The target is an SprT-like domain-containing protein from Bacteroidota.

Target sequence: MNQVTRNQSILSKYIPEPAVPVISEWIYHFNFKLKIKKSRSTKYGDYRPPLPGTNHQITINNDLNKYAFLITLVHEIAHLLCWERHRNNVKPHGPEWKESFKELMRPMMRLQIFPDDVRTAIIGYMQDPGASSCSDEQLTRVLRRYDEKTGVVLLEILPVHAVFIFGKNRRFVKGAKRRSRIACKELETGRDYLFSPLSEVIPAEMQPVVARESV

Starting minibinder sequence: GYEDDYEDYLRKKRIAELEKQIDALEDEYARLQADPGATEEQKNEVIVRLAHAFARYLREKRKRR

Every structure and outcome here is a model's prediction, and none comes from an experiment.

## I47F, F54Y and A55I

On the binder's second helix, I47 rests against the target's L111, F54 meets its E103, and A55 grazes its W26. Enlarging all three with I47F, F54Y and A55I: keep or toss?

Toss; predicted binding worsens, and the starting design remains the running best. The variant cannot be placed confidently on the target. Crowding is plausible, but no single mutation can be blamed.

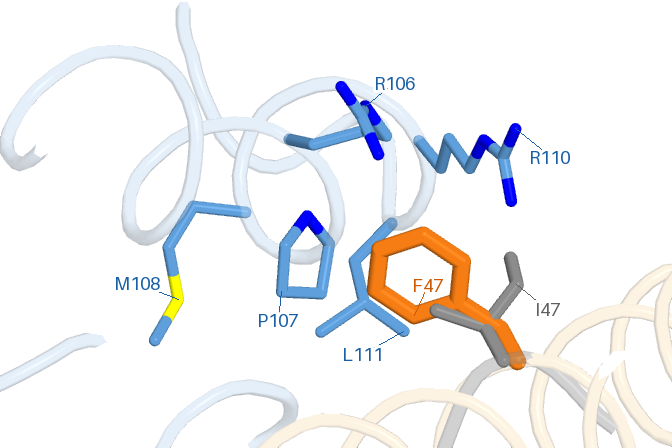
I47F, overlaid on the earlier pose, with the old side chain in gray, the new one in orange, and target residues including P107, R110 and L111 in blue. Each close-up shows one of several predicted models, with close polar atoms joined by dashes; some don't hold up in repeat predictions, and the text doesn't count them.

## K20A, N44Y and R62N

Binder K20, on the first helix, and N44 and R62, on the second, have no steady contact with the target. Would K20A, N44Y and R62N be expected to raise or lower binding?

Raise it, most likely by a lot, and all three join the running best. Y44 lies against target P21, N62 hydrogen-bonds to target R85, and A20 has no steady partner. Binder D23 and E26 also gain salt bridges to target R106. Aromatic rings pack well on proline, and removing an arginine near R85 may ease repulsion, though the contributions cannot be separated.

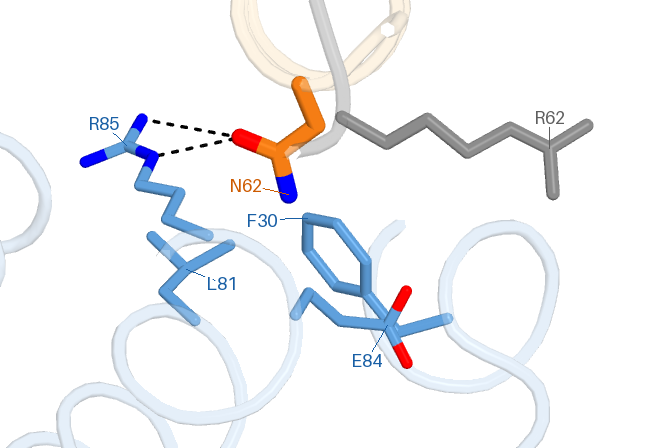
R62N beside target F30, L81, E84 and R85.

## L58F

L58, on the binder's second helix, touches target F30 and E103. Would ordering L58F give me a better predicted binder than I have now?

No, it is predicted to be far worse. The ring additionally reaches target W26 and L104, but binder I47 and L50 lose target L111, and binder E26 loses its bridge to target R106. Fitting a larger side chain here seems to cost contacts elsewhere.

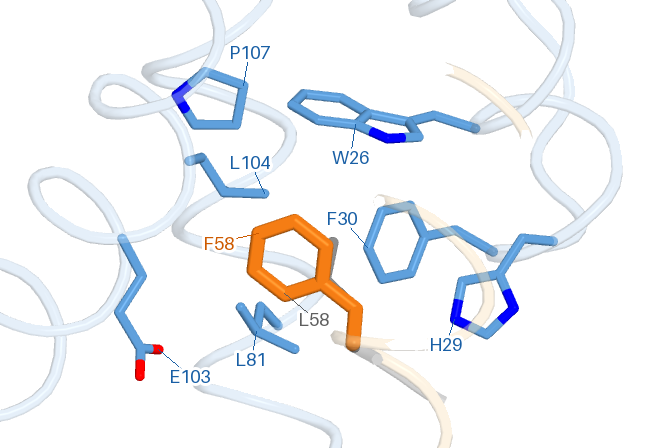
L58F among target W26, F30, E103 and L104.

## K61L

One turn further along, binder K61 forms a salt bridge with target E103. Is K61L one to keep or toss?

Toss; modelled binding falls sharply, and no reliable complex emerges. Leucine cannot pair with a carboxylate, so the lost charge is the likely cause.

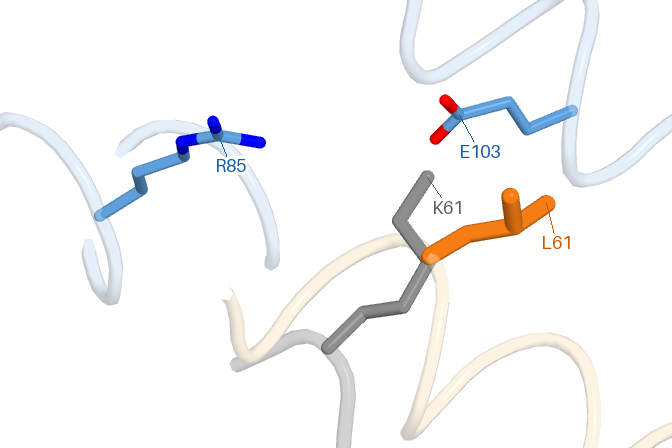
K61L near target R85 and E103.

## E26N, Y44I and A55H

Binder E26 bridges the target's R106 and R110, Y44 covers its P21, and A55 sits against its E25 and H29. Relative to the running best, should we expect E26N, Y44I and A55H to raise or lower binding?

Lower it, most likely by a wide margin. The pose is too uncertain to read. Losing the negative charge, removing the aromatic ring and squeezing histidine into an alanine's space could each contribute.

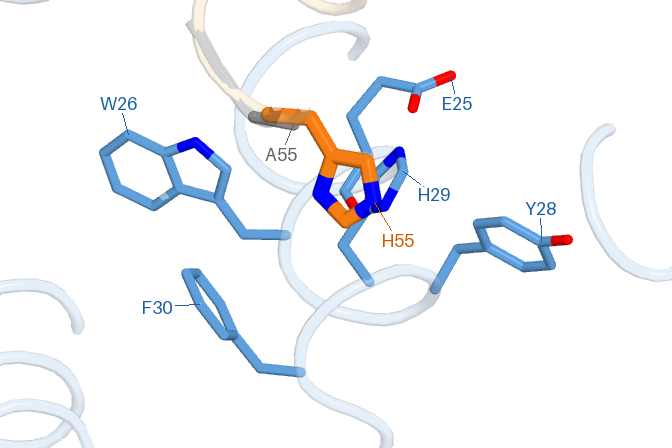
A55H, overlaid on the earlier pose, near target E25, W26 and H29.

## E19L

E19, on the binder's first helix, has no lasting partner on the target. If I order E19L, can I expect a better binder?

Yes, the prediction improves, and E19L enters the running best. The leucine only brushes target R106, so the contacts do little to explain the gain.

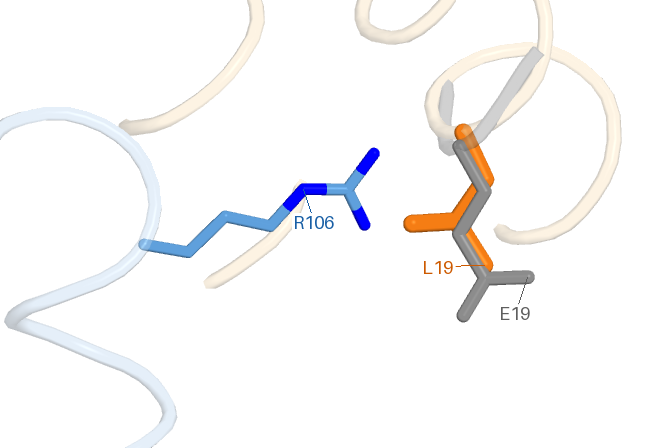
E19L near target R106, with the old binder overlaid on the new pose.

## D23E

On the same helix, binder D23 pairs with target R106. Lengthening it by one carbon with D23E: keep or toss?

Either. Predicted binding is about the same, so D23 stays. The glutamate makes only glancing contact with R106, which suggests that this particular salt bridge is dispensable.

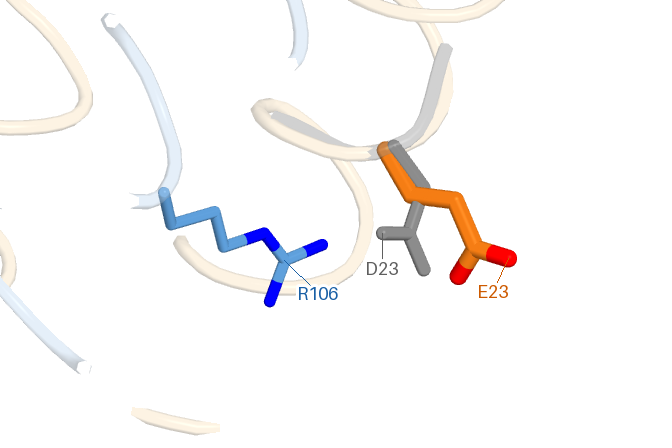
D23E beside target R106.

## Y29R

Y29, further along the binder's first helix, leans on target L111. Is Y29R expected to raise or lower binding?

Lower it, probably steeply. The model finds no convincing placement for this variant. A charged arginine is presumably a poor substitute for an aromatic ring against a greasy leucine.

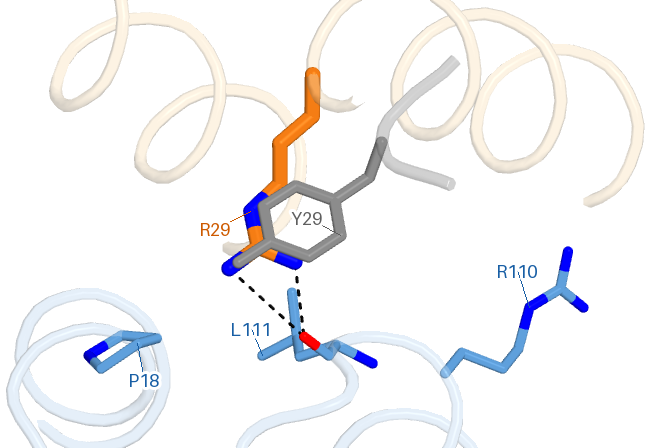
Y29R near target P18, R110 and L111.

## E26D, Y29W and A51N

Binder E26 holds the target's R106 and R110, Y29 touches its L111, and A51 nestles among its P21, V22 and E25. Would an order for E26D, Y29W and A51N bring a better predicted binder?

No, a much worse one, with no dependable pose. The shorter acid may struggle to span both arginines, tryptophan may be too large, and asparagine may crowd a snug, largely nonpolar spot. This variant cannot tell those explanations apart.

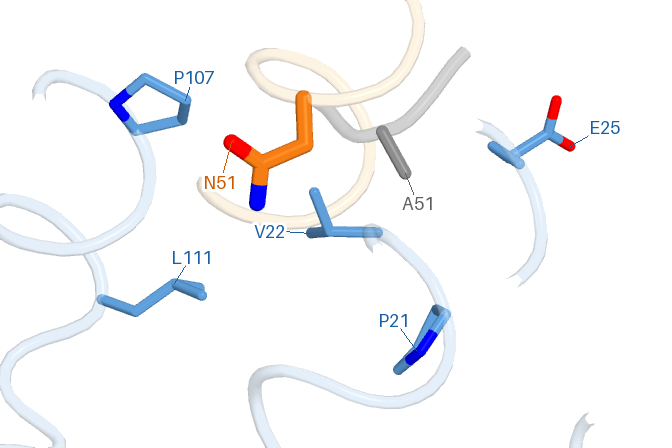
A51N among target P21, V22 and E25.

## I22F, E26K and F54E

Binder I22 skims target R106, binder E26 pairs with that arginine and R110, and binder F54 packs against target W26, E103, R106 and P107. I22F, E26K and F54E together: keep or toss?

Toss; computed binding is far weaker, and the binder's position becomes uncertain. Like charges are plausible culprits, since the lysine would face two arginines and the new glutamate would approach E103, but none of the mutations is tested alone.

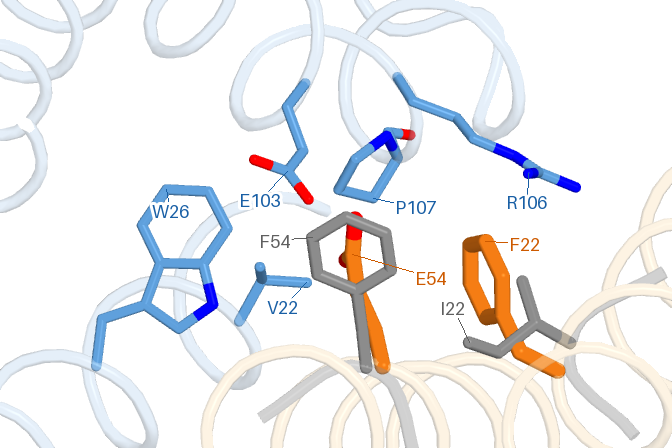
F54E and I22F, overlaid on the earlier pose, near target W26, E103, R106 and P107.

## F54S

F54S alone removes the binder ring that lies against target W26, E103, R106 and P107. Would we expect that to raise or lower binding?

Lower it, most likely. Serine hydrogen-bonds to W26 but gives up the ring's packing. Binder N62 also loses its hydrogen bond to target R85 while picking up target L81. A small polar group apparently cannot replace that broad nonpolar surface.

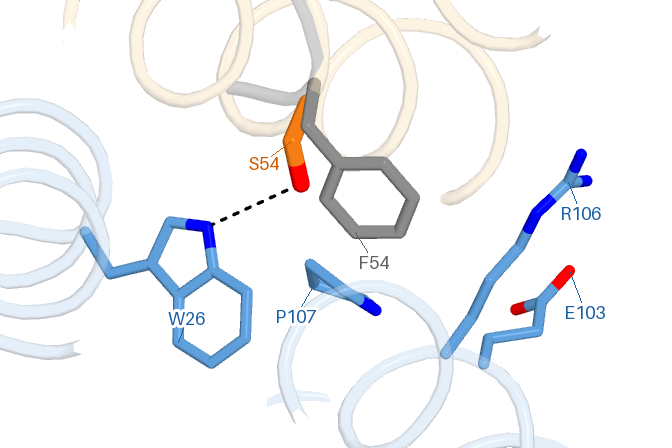
F54S with target W26, E103, R106 and P107.

## N62D

Near the end of the second helix, binder N62 touches and hydrogen-bonds to target R85. Would ordering N62D be expected to get me a better binder?

No, a roughly equivalent one, so N62 stays. Aspartate makes a salt bridge with R85, while packing around binder F54 and L58 rearranges. Either a neutral or a charged partner of this size seems to suit the arginine.

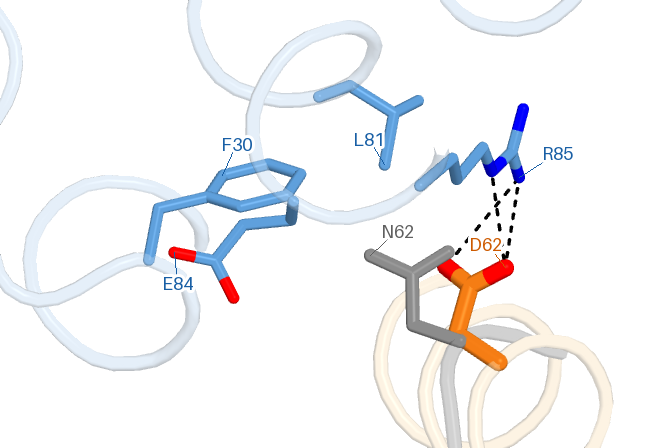
N62D beside target L81, E84 and R85.

## L58V

In the running best, binder L58 sits among target W26, F30, E103 and L104. Trimming it with L58V: keep or toss?

Toss; binding is predicted to worsen. Valine retains only F30, and the pose shifts. Binder Y44 gains target P18, binder Y29 trades target L111 for R110, and the bridge from binder D23 to target R106 breaks. With phenylalanine also faring poorly, this hydrophobic site appears to favor leucine's size and shape.

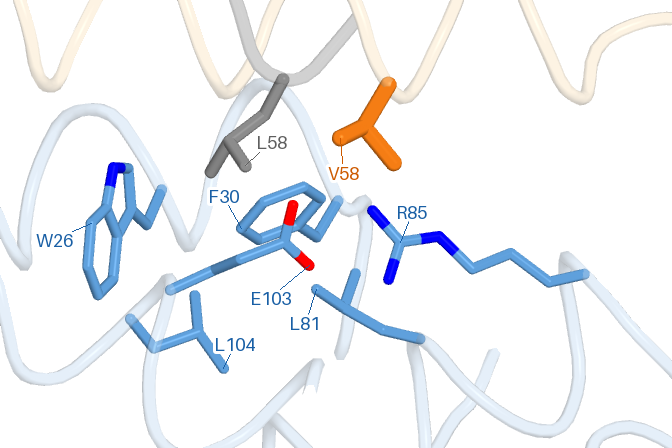
L58V among target W26, F30, E103 and L104.

## R65D

R65, at the binder's tail, makes no steady target contact. Should reversing its charge with R65D raise or lower predicted binding?

Neither; it likely changes little, and R65 stays. Aspartate only just reaches target E84, probably too loosely for their like charges to matter.

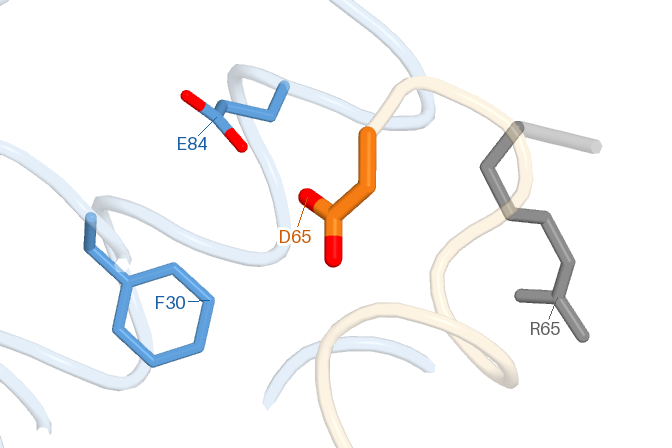
R65D near target F30 and E84, with the old binder overlaid on the new pose.

## R59W

R59, on the binder's second helix, lies against target H29 and hydrogen-bonds to it. Would I get a better predicted binder by ordering R59W?

No, a worse one. Tryptophan keeps the packing but drops the hydrogen bond, and binder N62 loses its own to target R85. Those losses may outweigh a new salt bridge between binder K61 and target E99.

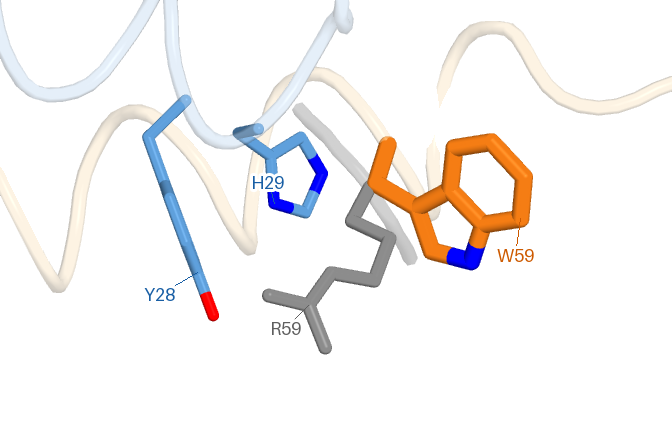
R59W beside target Y28 and H29.

## A38Y

Binder A38 sits in the loop between the helices, with no steady hold on the target. Do we keep or toss A38Y?

Either. Modelled binding is essentially unaffected, and A38 stays. Tyrosine finds no partner either, presumably because the target is out of reach.

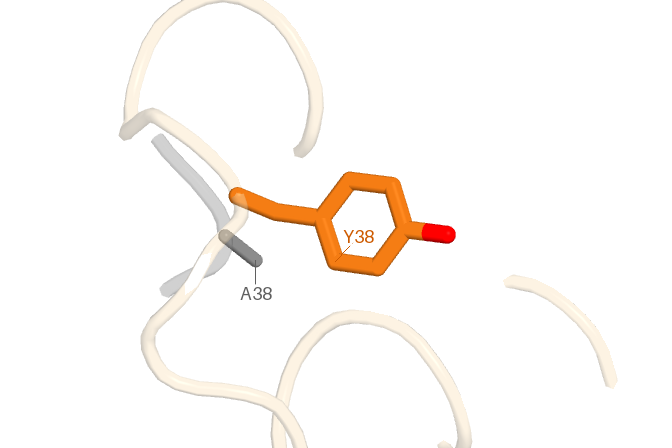
A38Y, with no target residue close enough to draw.

## R65W

Back at the tail, binder R65 still lacks a regular target partner. Relative to the running best, would R65W be expected to raise or lower binding?

Neither, most likely, so the running best stands. Tryptophan does settle against target H29 and F30, but contacts from a presumably flexible chain end may be worth little.

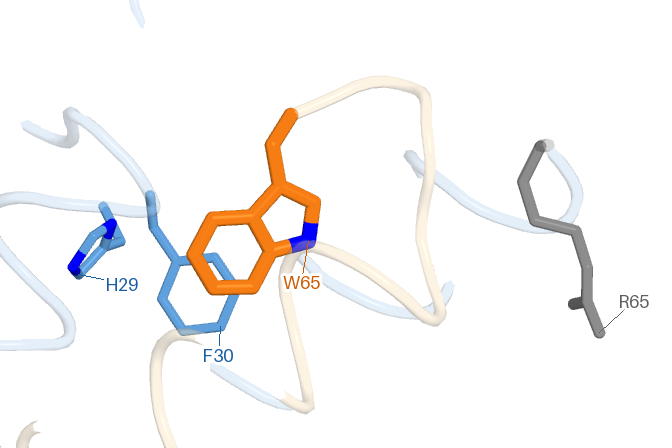
R65W near target H29 and F30, with the old binder overlaid on the new pose.

## D23R, K61L and N62E

Binder D23 pairs with the target's R106, K61 bridges its E103 despite the positive R85 nearby, and N62 hydrogen-bonds to that R85. Would ordering D23R, K61L and N62E give me a better predicted binder?

No, a far worse one, without a trustworthy pose. K61L is damaging alone in an earlier variant and could be enough here. Placing an arginine opposite R106 may add repulsion, while the effect of N62E is unclear.

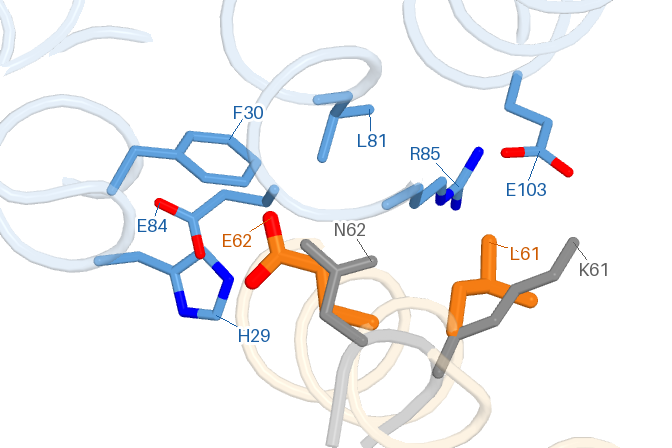
N62E and K61L near target E84, R85 and E103.

## The best design and what the target wants

The best design carries E19L, K20A, N44Y and R62N, and is predicted to bind far better than the start, with a confidently modelled interface.

Final sequence: GYEDDYEDYLRKKRIAELLAQIDALEDEYARLQADPGATEEQKYEVIVRLAHAFARYLREKNKRR

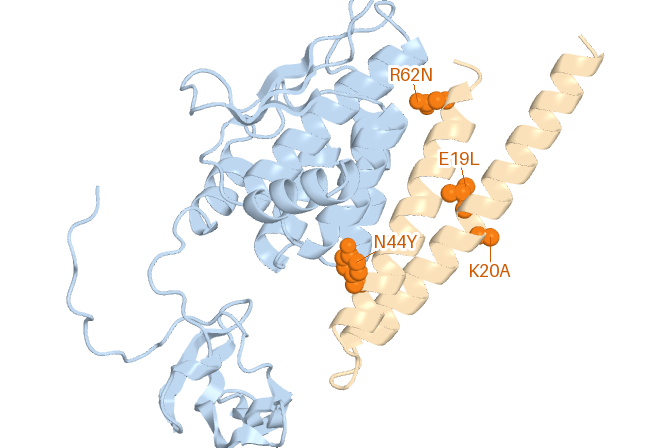
The final complex, with the target in pale blue, the binder in pale orange, and side chains that differ from the start as orange spheres.

The predictions favor a hydrophobic center on the binder's second helix: phenylalanine at 54 against target W26 and P107, and leucine at 58 among target W26, F30 and L104. Binder Y29, I47 and L50 cover target L111, while binder Y44 rests on target P21. Alanines fit at binder positions 51 and 55, though larger residues there are tried only alongside other mutations.

Around that center, the predictions favor matched polar partners: lysine at 61 for target E103, arginine at 59 for target H29, and asparagine or aspartate at 62 for target R85. Glutamate at 26 probably helps by bridging target R106 and R110, although no variant isolates it. Either acid serves at 23, and leucine outranks glutamate at 19.

The changes to avoid, by these predictions, are resizing binder L58, shrinking F54 to a polar residue, putting a positive charge at 29, and replacing K61 or R59 with hydrophobic side chains. The mutations tried at loop position 38 and tail position 65 make little difference, even when they add contacts.